Nanobody design against a Streptomyces DNA primase/polymerase domain protein

The target is the DNA primase/polymerase bifunctional N-terminal domain-containing protein from Streptomyces.

Target sequence: MCDAPRQSEETLGVRPHNVPVNAPNSELNIEWIPDSGFQLRKAGVQFDAVRVDGDDGRRLADLMEAITGGEPGPVVTEASGRRGVYFLVPAGTTAGRAWPQGVTRLNATTGSVSYVPVPALTGRTWPLEWRYPPTCPGRFVHTLILLNAAFLLLG

Starting nanobody, numbered sequentially along the chain: EVQLQASGGGFVQPGGSLRLSCAASGYTSSLKSVGWFRQAPGKEREFVSAIDWDESGDTYYADSVKGRFTISRDNSKNTVYLQMNSLRAEDTATYYCAPFYGLALRLSGNEYDYWGQGTQVTVSS

The predicted pose of the binder on its target:
């Protein structure tokens, strides 16, 4: 079962060490993560994605790590092409909001459909890799935190 | 608008080969990548292969087809090819080509329109 970080249970006000947990998919049992390589997953089912290319996307990921105390949620990077950085957010949460320039929303809206590249947790997945792998099924990047961070960095 | 038309499917024995074509027309200057999905009956559509349309020409493959399938393009014909060798029964599917943006895909229009008819590949034992 999912082992959530224990921020709120500290008696001294010091949060647990920010140690990433990279577990094989067999232990996490996340059905949308492929067993090997990578696959494209339809947005609007389990999650949507926010893409920011290149160094801006990587700086946004750094900012999200800092804001969230080391647990920004699942983030994928693409090493080739425009070097996209994909922030996986809960399905349906990117629509109806203003986002700064430099952001591409991958979601399911009337008149469009999107597919998001998702790598396996282990093995060879080039050109994709998890910058921050999922630690729990159903836990995603917090959309409003990401939106605010995106405006701070790109706005 | 760019339009992509898949063709070249057919019946083939196990171990055989086929070459699929994806012809691009319209505003092809807007293309970043072109690639292939496939869907077998009762299964979800899955990524097969993609190639960057720009100068890089980088190629990408799902693990299930690495070493057997080769994606390429012919700039003079605005066409992408998927050479499928060593075909197996599990490769039986409808194959669709689509415009990619990086390895992401964002399609406009209703769901029926953006996948089109595809091209059927049947590998019969």
């Amino acid at each position: 079962m999912c082992d959530a970080p224990r921020q709120s249970e500290e008696t001294l006000g010091v949060r647990p060490h920010n140690v990433p947990v990279n577990a094989p998919n067999s232990e996490l049992n996340i059905e949308w993560i492929p067993d090997s390589g990578f696959q494209l997953r339809k947005a609007g089912v389990q999650f949507d994605a926010v893409r920011v290319d290149g160094d801006d996307g990587r700086r946004l990921a750094d900012l999200m790590e800092a804001i969230t105390g080391g647990e920004p949620g699942p983030v994928v990077t693409e090493a080739s092409g425009r070097r996209g950085v994909y922030f996986l957010v809960p399905a349906g949460t990117t629509a109806g909001r203003a986002w700064p320039q430099g952001v591409t929303r991958l979601n399911a809206t009337t008149g469009s459909v999107s597919y998001v590249p998702v790598p396996a947790l282990t093995g060879r997945t080039w050109p994709l890799e998890w910058r921050y792998p999922p630690t729990c099924p159903g836990r995603f990047v917090h959309t409003l935190i990401l939106l605010n961070a995106a405006f701070l960095l790109l706005g | 608008e760019v339009q992509l038309q898949a063709s070249g499917g057919g019946f083939v024995q196990p171990g055989g080969s086929l070459r699929l074509s994806c012809a691009a027309s319209g505003y092809t200057s807007s293309l970043k990548s072109v690639g292939w999905f496939r869907q077998a009956p009762g299964k979800e559509r899955e990524f097969v292969s993609a190639i960057d349309w720009d100068e890089s020409g980088d190629t990408y493959y799902a693990d299930s087809v690495k070493g057997r399938f080769t994606i390429s393009r012919d700039n003079s014909k605005n066409t992408v090819y998927l050479q499928m060798n060593s075909l197996r029964a599990e490769d039986t599917a409808t194959y669709y080509c689509a415009p990619f943006y990086g390895l992401a895909l964002r399609l406009s229009g209703n769901e029926y329109d953006y996948w089109g008819q595809g091209t059927q590949v049947t590998v019969s034992s």

Every structure and every effect on binding described here comes from computation, not experiment.

The first step applies R106D/L107S/S108D to the starting binder's CDR3 loop. Leu107 rests on target Val113 and shares a backbone hydrogen bond with it, while Arg106 and Ser108 only graze the target. In silico, these replacements are expected to lower affinity sharply. No reliable complex emerges, perhaps because serine cannot supply leucine's hydrophobic contact. The starting design remains the current lead.

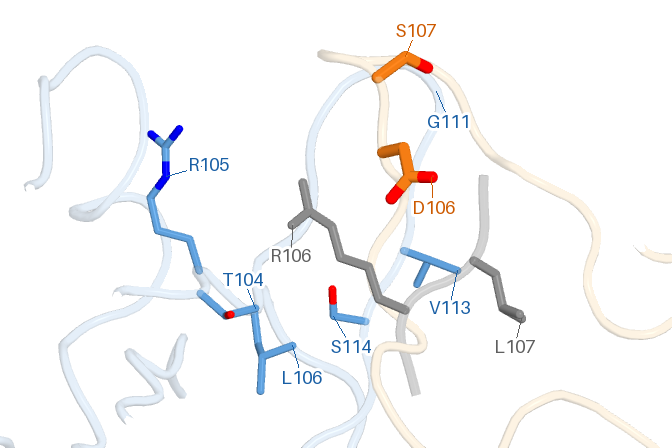
R106D/L107S overlaid on the earlier pose near target Leu106 and Val113, with old side chains gray, new ones orange and target residues blue. Throughout, dashed lines are the polar contacts of just the one model drawn; the text goes by what most predictions agree on, which may be fewer bonds.

Y101R/L105F replaces a tyrosine lying against target Arg51 and Arg82 and a leucine paired with target Tyr115. In simulations, the variant is predicted to bind far less favorably than the current lead. Phe105 keeps the backbone pairing, but Arg101 loses the contacts with Arg51. Placing a positive charge beside target arginines is a plausible cause.

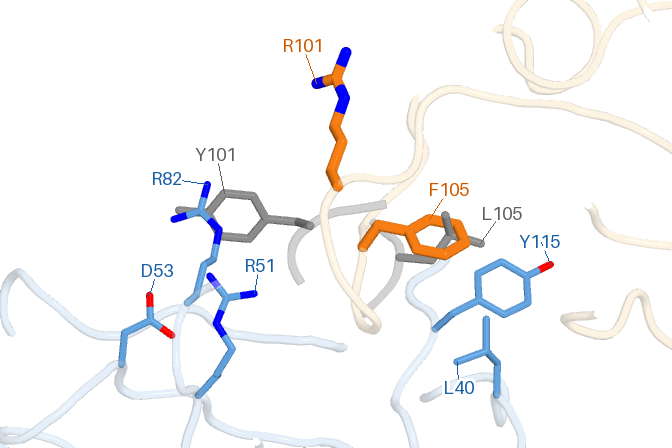
Y101R/L105F with target Leu40, Arg51, Arg82 and Tyr115.

G102Y/L105V/R106L changes Leu105 on target Tyr115, the lightly engaged Arg106, and Gly102, which skims target Arg51 and Glu78. The predicted outcome against the current lead is a large loss. The variant finds no dependable placement, so contacts offer no explanation, though tyrosine may be too bulky for the glycine's space.

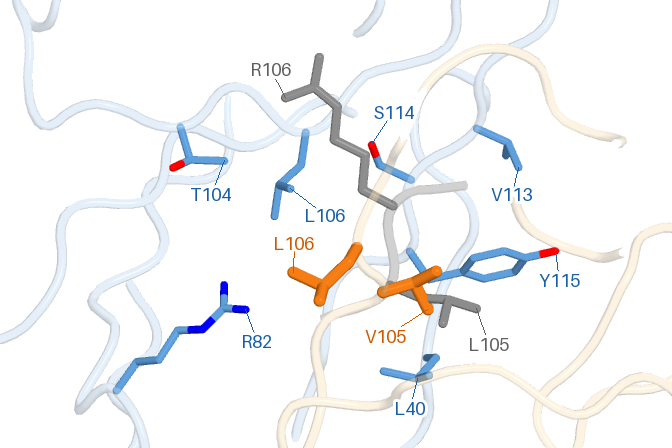
L105V/R106L with target Leu40, Val113 and Tyr115.

L105D/L107E/Y114G puts acids in place of the leucines on target Tyr115 and Val113, and removes a tyrosine with no stable target contact. Modelled binding deteriorates severely, and no convincing complex forms. Carboxylates are costly to bury and probably suit these largely nonpolar partners poorly.

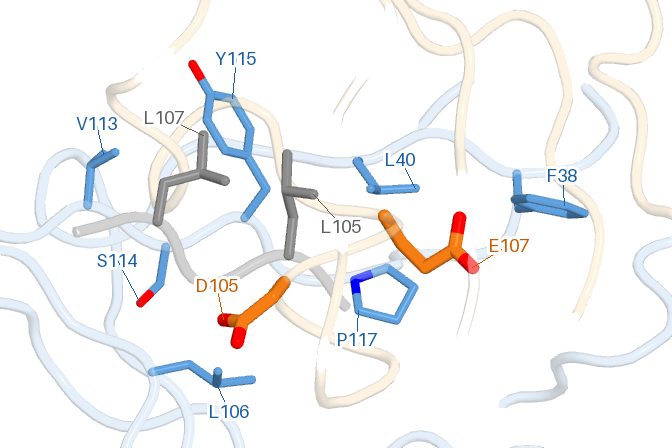
L105D/L107E overlaid on the earlier pose near target Leu40, Val113 and Tyr115.

L107F/E111P alters the leucine on target Val113 and a glutamate salt-bridged to target Lys42. Built from the current lead, this variant is predicted to be much the weaker binder. Its placement is uncertain. Proline removes the charge and may distort the loop, but the larger phenylalanine could also contribute.

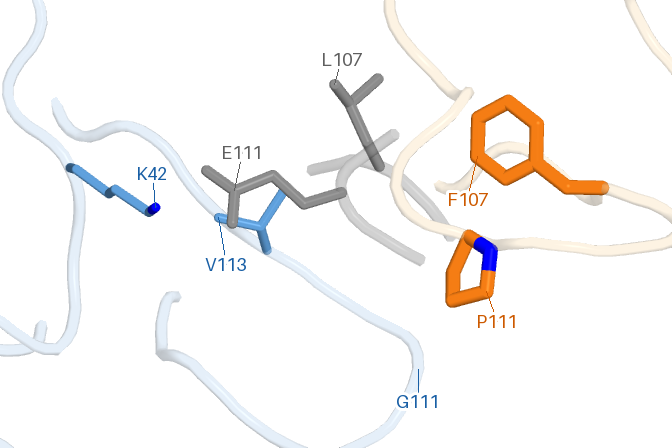
L107F/E111P overlaid on the earlier pose near target Lys42, Gly111 and Val113.

F100M/R106D replaces Phe100, which leans on target Leu40, and the peripheral Arg106. In silico, the pair is expected to leave affinity about unchanged, and it is not carried forward. Both new side chains merely brush the target. This tolerance suggests that the first step's loss owes more to L107S or S108D than to R106D.

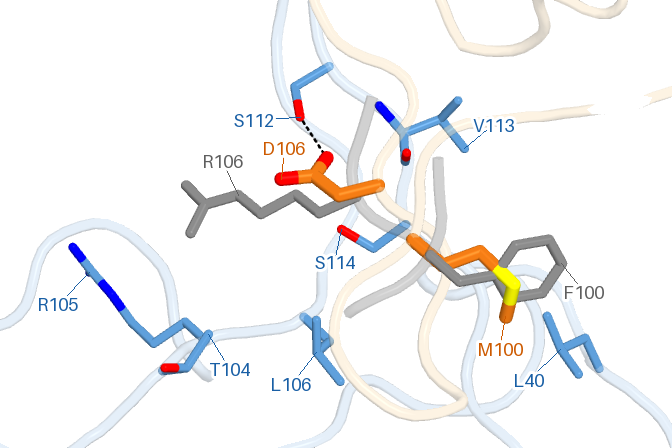
F100M/R106D with target Leu40, Ser112, Val113 and Ser114.

The next step is S56R/Y101M/L107M. Ser56 in CDR2 has no lasting target contact, Tyr101 lies against target Arg51 and Arg82, and Leu107 sits on target Val113. In simulations, the variant is predicted to bind more favorably, and it becomes the current lead. Both methionines preserve their backbone hydrogen bonds, Met101 reaches target Thr104, and binder framework Arg45 engages target Tyr115, while Arg56 stays free. Flexible, uncharged side chains may help the loop settle, although no single replacement can be credited.

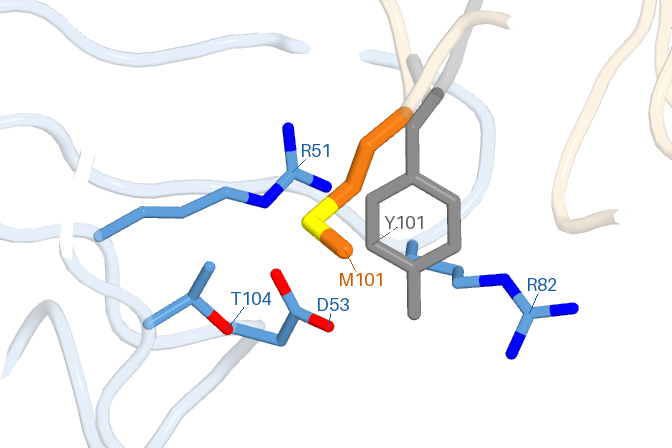
Y101M with target Arg51, Arg82 and Thr104.

N110D/E111S changes the unengaged Asn110 along with Glu111, which now bonds to both Lys42 and Tyr115 of the target. The computed binding outcome is a gain, making this the current lead. Neither new residue holds a steady contact, but binder Arg56 now meets target Arg82 and binder Asp63 meets target Trp126. The local contacts do not explain the gain.

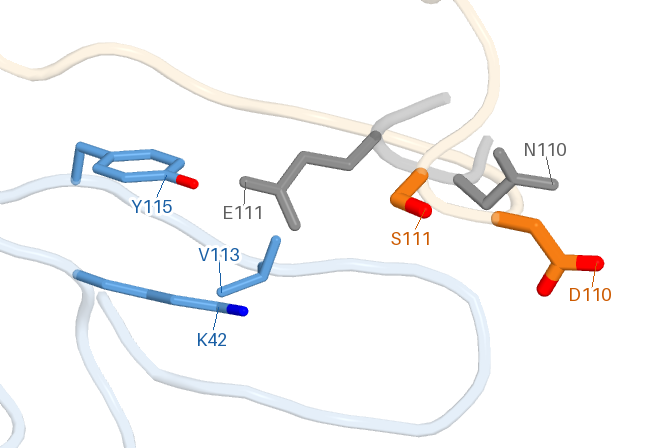
N110D/E111S with target Lys42, Val113 and Tyr115.

F100A/L103F trims Phe100, by now out of steady contact, and enlarges Leu103, which nestles among target Phe38, Glu78, Pro117, Pro127 and Leu128. Predicted binding improves, and the variant becomes the current lead. Ala100 stays clear of the target, while Phe103 presses on Glu78 and both prolines without leucine's backbone hydrogen bond to Glu78. Aromatic rings often stack well against proline, which may outweigh the contacts given up.

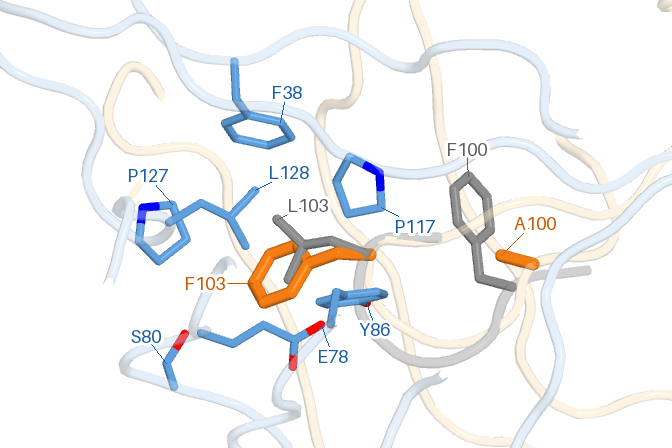
F100A/L103F with target Phe38, Glu78, Pro117 and Pro127.

F103L/M107G/Y112D restores leucine beside those prolines and replaces Met107 and Tyr112, which respectively rest on and graze target Tyr115. Compared with the current lead, this is expected to be a far weaker binder. Leu103 regains its former contacts, Gly107 keeps only the backbone bond to target Val113, and Asp112 has no stable partner. Losing the ring at 103, the methionine's packing, or both could be responsible.

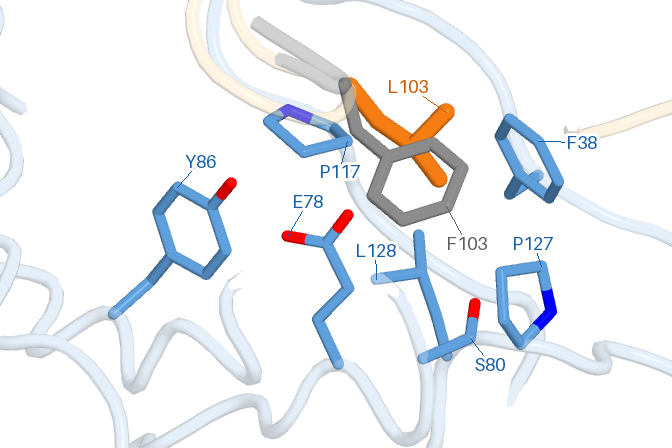
F103L with target Phe38, Glu78, Pro117, Pro127 and Leu128.

D52S/G109E replaces a CDR2 aspartate salt-bridged to target Arg82 and a glycine whose backbone pairs with target Gly111. In silico, this is expected to lower affinity greatly. Glu109 maintains the pairing, but Ser52 loses the salt bridge and binder Arg56 no longer rests on Arg82. The missing charge is a likely cause, though position 109 may also need glycine's flexibility.

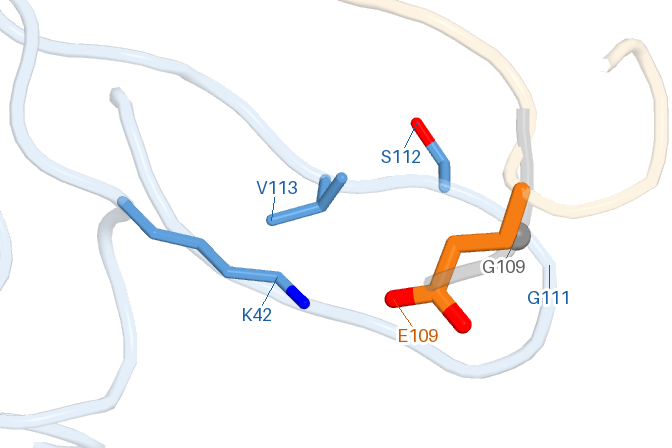
G109E with target Lys42, Gly111, Ser112 and Val113.

L105I/R106L/M107G changes Leu105 on target Leu40 and Tyr115, the loosely placed Arg106, and Met107 beside target Val113 and Tyr115. In simulations, the variant is predicted to bind less favorably than the current lead. Ile105 retains leucine's contacts and binder Leu106 remains marginal, while Gly107 leaves Tyr115 and shifts its backbone bond to target Ser114. That points tentatively to the missing side chain at 107.

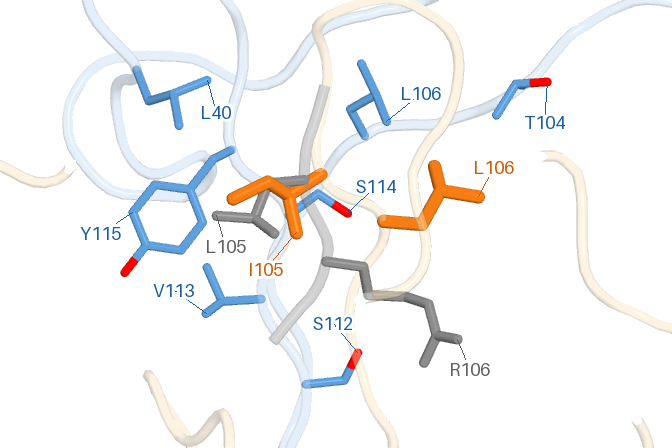
L105I/R106L with target Leu40, Ser114 and Tyr115.

D58N/D110R replaces two aspartates that, in the current lead, form salt bridges with target Arg82 and Lys42 respectively. The predicted outcome is a wash, so the lead stays. Asn58 only brushes Arg82, and Arg110 finds no steady partner. Both bridges appear dispensable, unless opposing effects cancel.

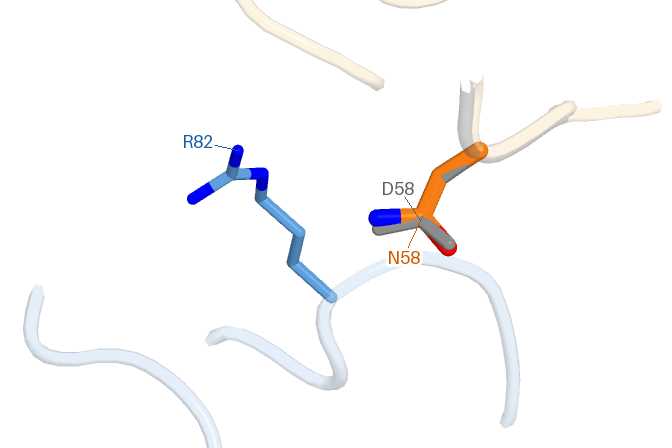
D58N with target Arg82.

R56S/F103L returns two positions to their starting residues, removing the arginine against target Arg82 and the ring against target Pro117 and Pro127. Modelled binding deteriorates markedly. Ser56 disengages, binder Asp58 loses its salt bridge, and Leu103 recovers its broader contacts. Both steps containing F103L fare badly, which supports a preference for phenylalanine without isolating it.

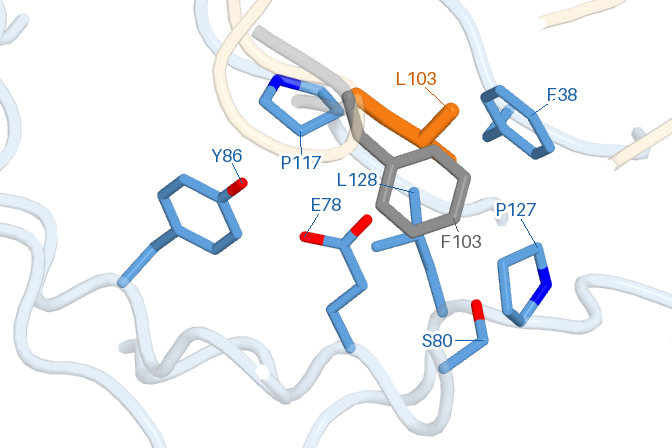
F103L with target Glu78, Tyr86, Pro117 and Pro127.

D58Q/L105W/R106Y changes Asp58 on target Arg82, Leu105 on target Leu40 and Tyr115, and the scarcely engaged Arg106. Built from the current lead, it is predicted to be by far the weaker binder. No trustworthy complex results. Since positions 58 and 106 tolerate other replacements, crowding by tryptophan is a reasonable suspect.

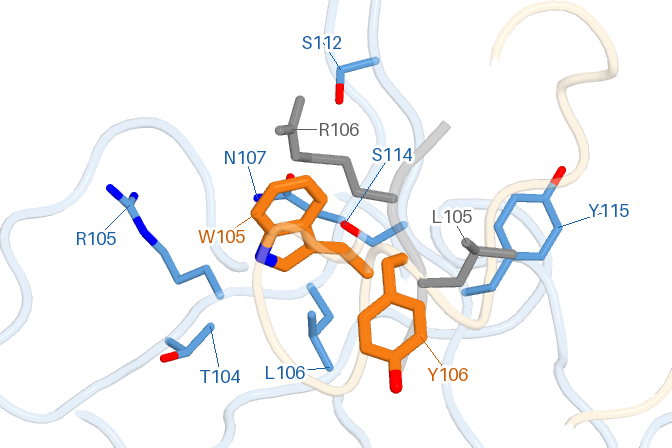
L105W/R106Y overlaid on the earlier pose near target Leu106, Ser114 and Tyr115.

The best design overall carries S56R/F100A/Y101M/L103F/L107M/N110D/E111S. It has a confidently modelled interface and is predicted to bind far better than the start.

Final sequence: EVQLQASGGGFVQPGGSLRLSCAASGYTSSLKSVGWFRQAPGKEREFVSAIDWDERGDTYYADSVKGRFTISRDNSKNTVYLQMNSLRAEDTATYYCAPAMGFALRMSGDSYDYWGQGTQVTVSS

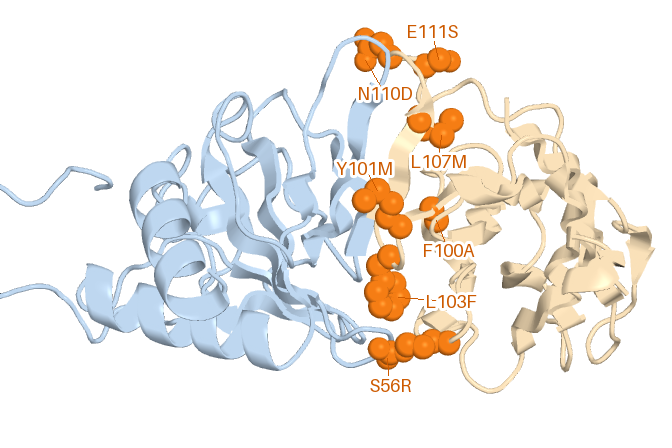
The whole final complex, with the target pale blue, the binder pale orange and side chains that differ from the start as orange spheres.

The predictions favor a CDR3 whose backbone at 105, 107 and 109 pairs with target Tyr115, Val113 and Gly111. The preferred side chains are leucine at 105, methionine at 101 and 107, and phenylalanine at 103 against the target prolines, with glycine retained at 102 and 109. Around this core, binder framework Phe37 and Phe47 cover target Leu40 and Phe38, and CDR2 acids, notably Asp52, meet target Arg82. Binder positions 58, 100, 106 and 110 allow some latitude.

Because every step combines replacements, these preferences are inferences. They argue against positive charge at 101, aromatic or acidic residues at 105 and 107, very small side chains at 107, proline at 111, and removing the acid at 52.